The target is a retroviral-like aspartic protease family protein from Bradyrhizobium, and the sequence used here may be a single domain of it.

Target sequence: MAKKVVPRGAIRFRISASRPLLMVDAEVNGLGPFNFTLDTGASACVITPDTARTVGIALEGGQPTAIGAGGQIEAGFARLASFRLGSHTVRNLGAAVMPLDAVEQQLGVSIAGLIGYNFLKRFVVTLDYPGGFLRLKPHSVRKRAPAKR

The starting design, a helical minibinder of 70 residues: SMREKIFNKHFEEFQKGKTDEEKLEIAKKILEKYGANESQIKFILRGYKFLDEPEDFFRFVAQMIALINA

The site on the target spans a strand carrying A75 to R79, a nearby stretch from E60 to I67, a loop from G41 to A44, and a helical patch bearing Y117, N118, K121 and R122. Every structure and binding effect described here comes from computation, not from measurement. Each trial makes substitutions in the incumbent, the best binder so far.

## Trial 1

Problem: What happens when F43L in helix 3 and L51A in the following loop shrink two hydrophobic side chains?

Solution: A large predicted loss. In the starting binder, F43 lies against target A75, G76 and F77, while L51 touches target N118. The variant cannot be placed reliably. Lost hydrophobic contact is a plausible cause, but neither substitution can be singled out.

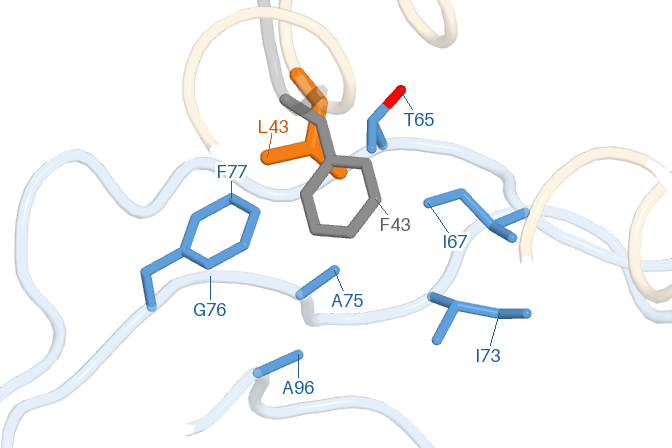
F43L near target A75, G76 and F77, with the old side chain gray, the new one orange and target residues blue. Throughout, dashed lines are the polar contacts of just the one model drawn; the text follows the consensus of the predictions, so the two can differ.

## Trial 2

Problem: How does D56Y, which trades an acid for an aromatic ring in helix 4, fare?

Solution: It brings a predicted loss. Binder D56 forms a salt bridge with target K121, which neutral tyrosine cannot reproduce. The charge probably matters, although the variant has no dependable bound model.

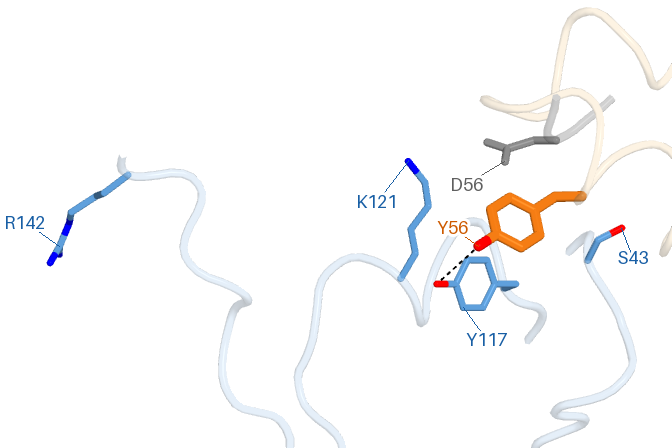
D56Y beside target Y117 and K121.

## Trial 3

Problem: What does F43V do on its own?

Solution: The result is a predicted loss, so the starting design remains the incumbent. The variant's placement is uncertain, but short, branched valine probably cannot cover target A75, G76 and F77 as a broad ring does.

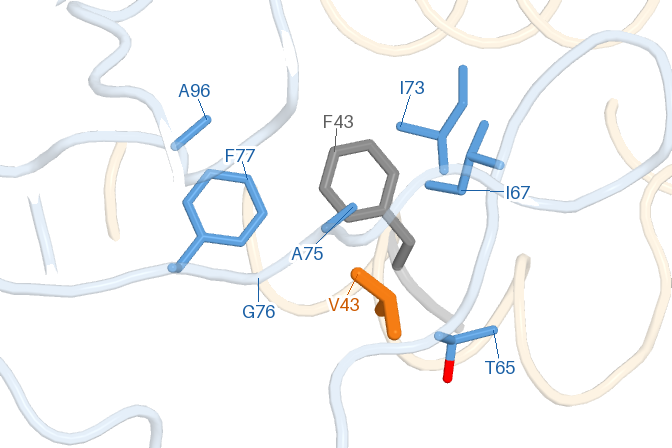
F43V facing target A75, G76 and F77.

## Trial 4

Problem: What follows from Q63E and L67V, both in helix 4?

Solution: A predicted gain, and both are carried forward. Binder Q63 hydrogen bonds to the backbone of target G41 and to the backbone and side chain of S43. E63 keeps the S43 bonds, gives up G41 and now touches target A42, while binder F60 gains contact with S43. A carboxylate is a strong hydrogen-bond acceptor, which may suit this loop. Binder position 67 makes no lasting contact either way, so Q63E is the likelier contributor, though it is not tested alone.

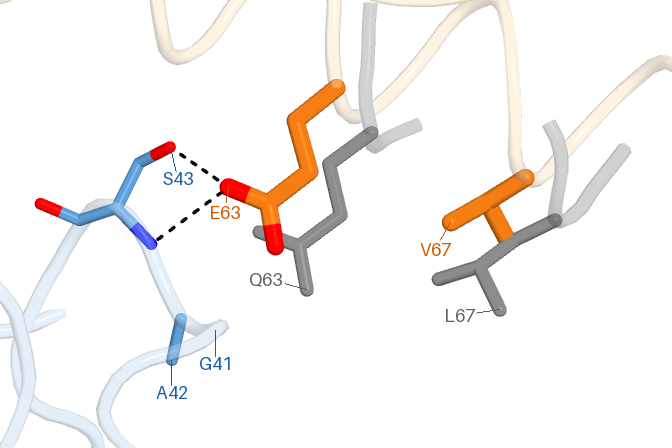
Q63E and L67V with target G41, A42 and S43.

## Trial 5

Problem: How does the binder respond when F50I and F60L replace two rings with aliphatic side chains?

Solution: With a predicted loss. Binder F50, in helix 3, rests against target E60, F77, A78 and R79. I50 loses A78, though it adds target G94 and a backbone hydrogen bond to R79. In helix 4, L60 keeps target F77 but loses S43. The rings may fill these spaces better, but their separate contributions are unknown.

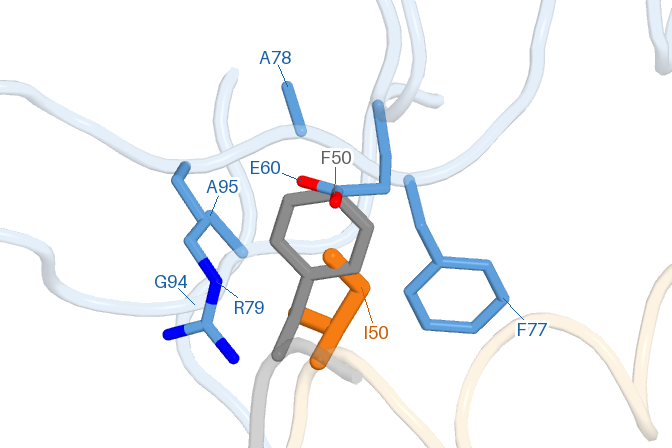
F50I among target E60, F77, A78, R79 and G94.

## Trial 6

Problem: What is the effect of placing a charge in helix 3 with F50E?

Solution: This is a predicted loss, and no trustworthy bound arrangement emerges. Glutamate removes the ring that meets target F77 and would bring negative charge near target E60. Those costs may outweigh any attraction to target R79.

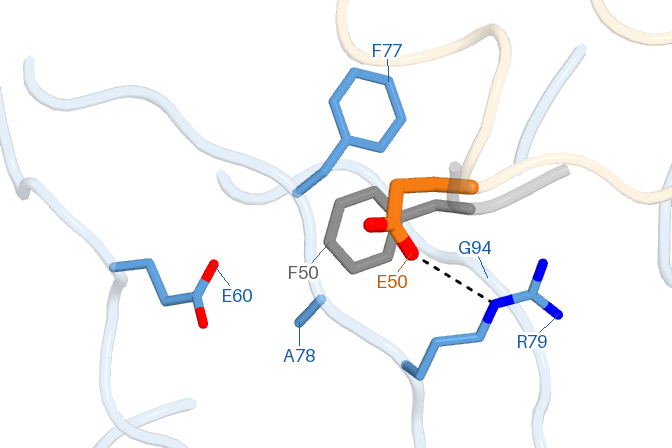
F50E near target E60, F77 and R79.

## Trial 7

Problem: What if F50I is paired with E63Q, which restores the original glutamine?

Solution: The predicted loss is large. The incumbent uses F50 on the target strand and E63 at target A42 and S43, whereas the variant finds no clear position. F50I costs less with a different partner in trial 5, which hints that glutamate at binder position 63 is valuable.

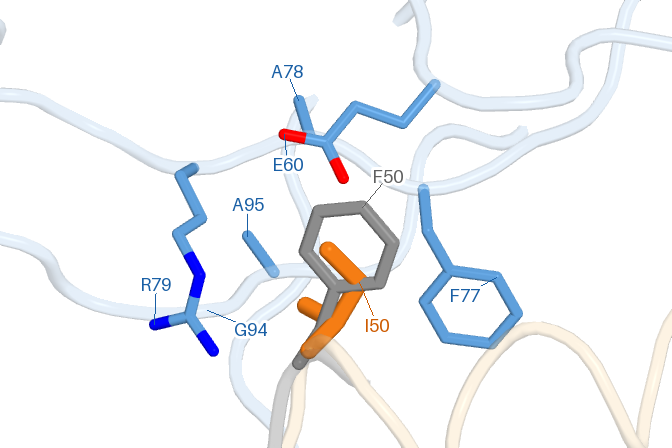
F50I beside target F77, A78 and R79.

## Trial 8

Problem: How does R46I, from charged to hydrophobic in helix 3, turn out?

Solution: It yields a predicted gain and joins the incumbent. Binder R46 touches target G61 and hydrogen bonds to its backbone, whereas I46 sits against target E60 and F77. Elsewhere, binder Q40 gains a hydrogen bond to the backbone of target A66, and binder D52 settles against target K121. A compact nonpolar group beside F77 seems worth more than a hydrogen bond from a flexible arginine.

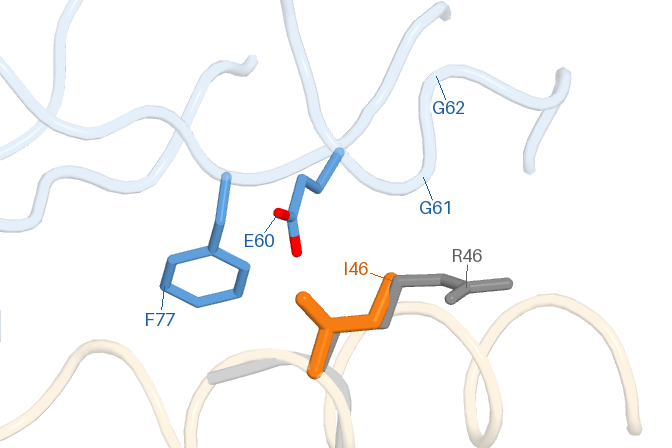
R46I with target E60, G61 and F77.

## Trial 9

Problem: What comes of combining Q40W, F43L and F60Y?

Solution: Predicted binding is essentially unchanged, and the incumbent stays. Binder Q40 touches target T65 and bonds to the A66 backbone. W40 instead bonds to the T65 backbone and spreads over target P64, T65, I67 and I73. At binder position 43, leucine keeps target A75 and G76 and adds P64, but loses F77 and M98. Binder Y60 keeps target F77 and adds S43. New contacts, including those of binder S39 and I68, may offset the missing ring at position 43.

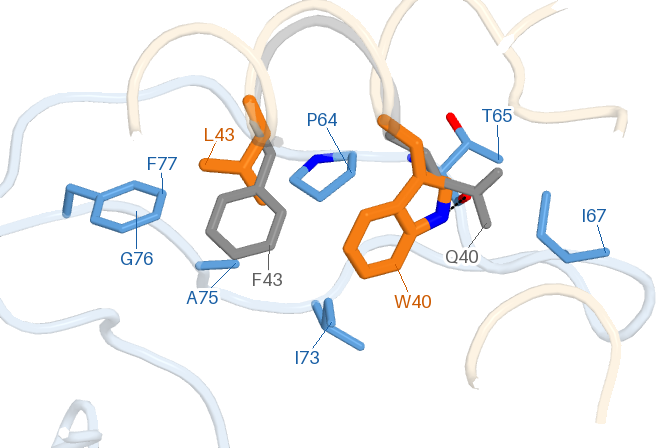
F43L and Q40W near target P64, T65, I67, I73 and F77.

## Trial 10

Problem: What do M2L and F11L in helix 1 do together with F50Y?

Solution: They give a predicted gain, and all three are kept. Binder Y50 retains the ring's contacts with target E60, F77, A78 and R79, drops G94, and adds a hydrogen bond to E60. Tyrosine offers both an aromatic face and a hydroxyl donor, a likely fit for this mixed surface. Binder positions 2 and 11 make no sustained contact before or after, but an effect through the fold cannot be excluded.

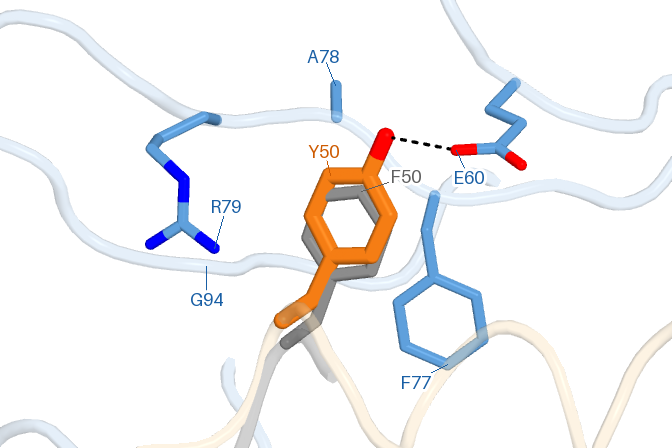
F50Y among target E60, F77, A78 and R79.

## Trial 11

Problem: What happens when E4L removes a charge from helix 1?

Solution: The prediction holds level, and the substitution is not kept. Neither side chain engages the target consistently, which probably explains the indifference.

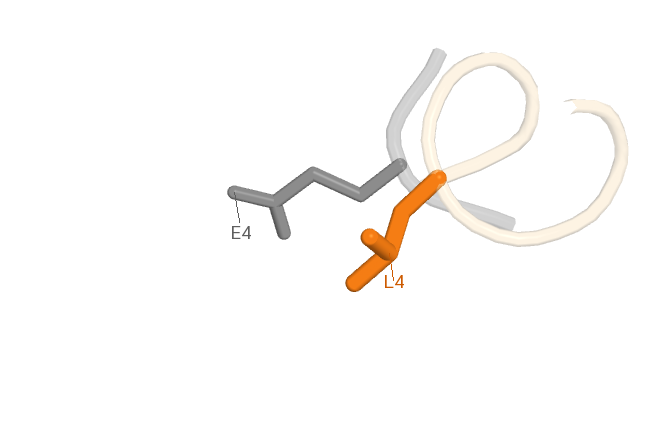
E4L, with no target residue close enough to be drawn.

## Trial 12

Problem: How do R3A, S39V and D52E fare as a set?

Solution: A predicted loss follows. Binder A3 lacks the hydrogen bond from R3 to the backbone of target G41, and V39 gives up a glancing contact with target P64 and T65. Binder E52 preserves the salt bridges to target K121 and R122 but no longer nestles against K121. Although binder L51 gains target A44, Q40 loses target T65 and A66, and F43 loses target I67. The cost may be spread across these changes.

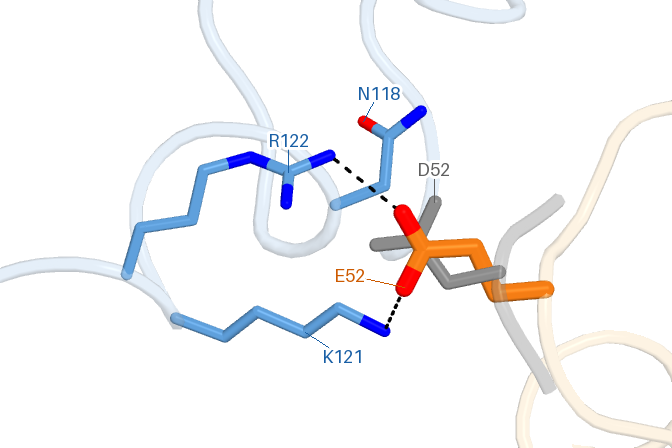
D52E beside target N118, K121 and R122.

## Trial 13

Problem: What is the outcome of F43T, R59M and F60L?

Solution: Together they cause a large predicted loss. Binder F43 covers target I67, A75, G76 and F77, whereas T43 reaches only A75. Binder M59 touches target S43 but lacks R59's backbone hydrogen bond to it and contact with target Y117. Binder L60 keeps the same partners, while Q40 lets go of target T65 and A66. Small, polar threonine is a plausible main cause, though it is not isolated.

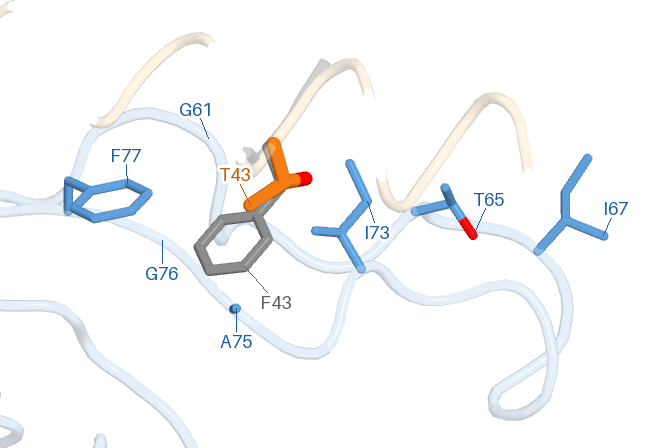
F43T facing target I67, A75, G76 and F77.

## Trial 14

Problem: What do G47W in helix 3 and R59H in helix 4 bring?

Solution: A large predicted loss, with no reliable model of the complex. Binder G47 only grazes target F77, and tryptophan may be too bulky for the space between helix and strand. Histidine may also disturb the contacts of binder R59 with target S43 and Y117.

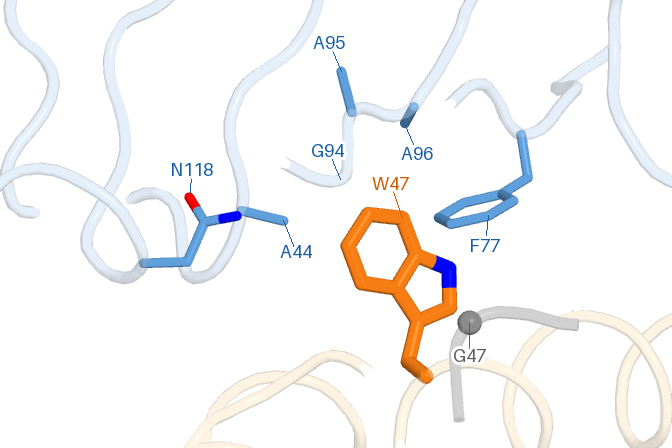
G47W near target A44, F77, A96 and N118.

## Trial 15

Problem: How does the design respond to Y50Q and E63T?

Solution: It shows a large predicted loss, and where it would sit is unclear. Glutamine can hydrogen bond but lacks the ring that binder Y50 lays along target F77 to R79. Threonine is shorter than binder E63 and uncharged, so the hold on target A42 and S43 probably suffers too.

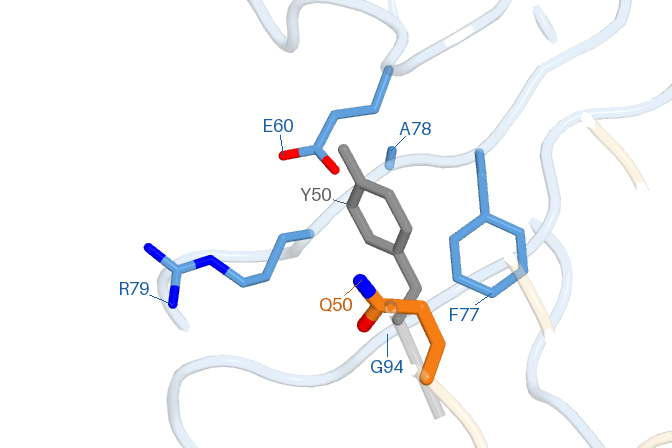
Y50Q with target E60, F77 and R79.

## Trial 16

Problem: What results from I44R, D56P and E63K?

Solution: The set produces a large predicted loss. No credible bound structure is available, so only chemistry suggests why. Proline removes binder D56's salt bridge to target K121 and may distort helix 4. Lysine reverses the charge facing target S43 and cannot accept hydrogen bonds as glutamate does. Binder I44 has no persistent target contact, but arginine there could unsettle the fold.

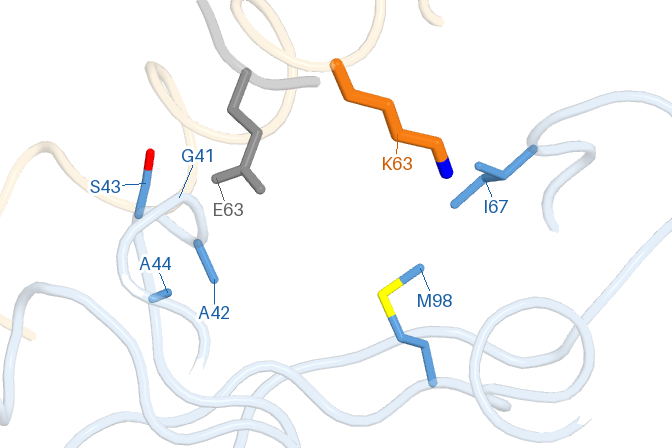
E63K, with the variant laid onto the incumbent's pose, near target G41, A42, S43 and A44.

## Trial 17

Problem: What happens when F60Y and E63S put two hydroxyl groups on helix 4?

Solution: The outcome is a large predicted loss. Binder Y60 keeps target S43 and F77 and adds A44. Binder S63 still hydrogen bonds to target S43, but loses the bond to its backbone and the close fit against A42 and S43. Binder Q40 also loses target T65 and A66, and F43 loses target I67. Since F60Y appears in the neutral trial 9, suspicion falls more on the short serine.

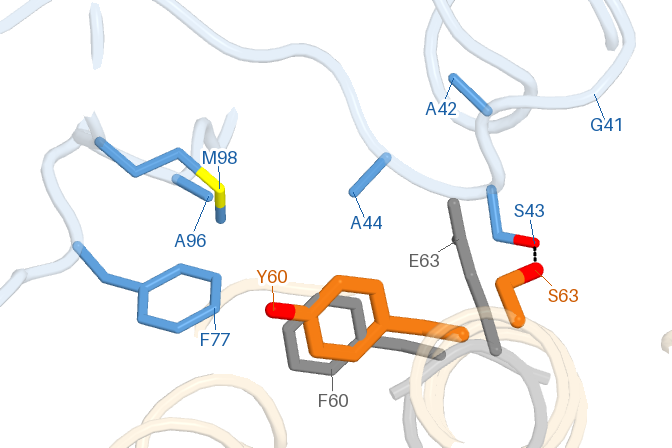
F60Y and E63S beside target A42, S43, A44 and F77.

## Trial 18

Problem: Where do R3A, F43L and F60I leave the design?

Solution: At a predicted loss. Binder A3 forfeits the hydrogen bond to target G41. L43 keeps target A75 and picks up T65, but leaves I67, G76 and F77. Where binder F60 rests on target S43 and F77, I60 merely brushes S43 and A44, and binder Q40 no longer lies against T65. Thinner coverage of F77 may contribute, though the substitutions cannot be separated.

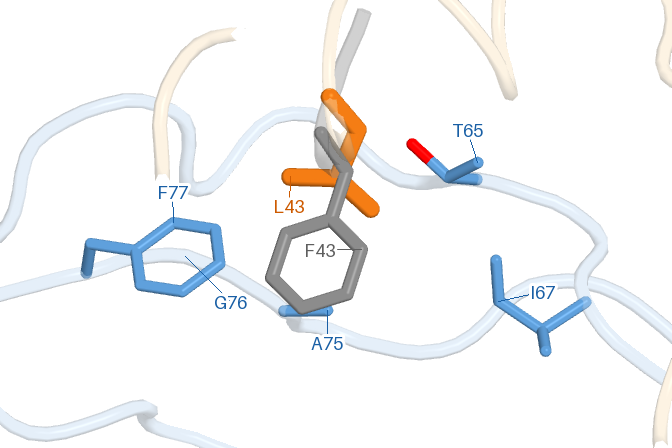
F43L near target T65, I67, A75 and F77.

## What the target wants

The best design is the incumbent from trial 10. It carries M2L, F11L, R46I, F50Y, Q63E and L67V, and shows a large predicted gain over the start, with a confidently modelled interface.

Final sequence: SLREKIFNKHLEEFQKGKTDEEKLEIAKKILEKYGANESQIKFILIGYKYLDEPEDFFRFVAEMIAVINA

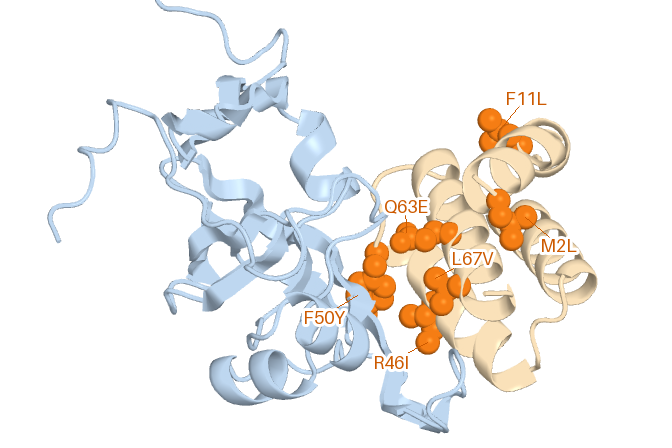
The whole final complex, with the target pale blue, the binder pale orange and side chains that differ from the start as orange spheres.

The predictions favor a hydrophobic cluster around target F77, made of binder F43, I46, Y50 and F60. Position 43 prefers a broad ring, position 46 a compact nonpolar group, and position 50 an aromatic that can also hydrogen bond to target E60. A ring seems suitable at binder position 60, although it is never varied alone.

Around this cluster, the favored design has polar anchors: binder E63 and R59 at target S43, R3 at target G41, Q40 at target T65 and A66, and the acids D52 and D56 facing the target's basic K121 and R122 patch.

The predictions argue against small side chains at binder position 43, non-aromatic ones at 50, loss of the acid at 56, and short or positive ones at 63. Bulk at 47 is also suspect. Several of these warnings rest on combined substitutions, and context matters: leucine at 43 avoids a predicted loss only alongside W40 and Y60.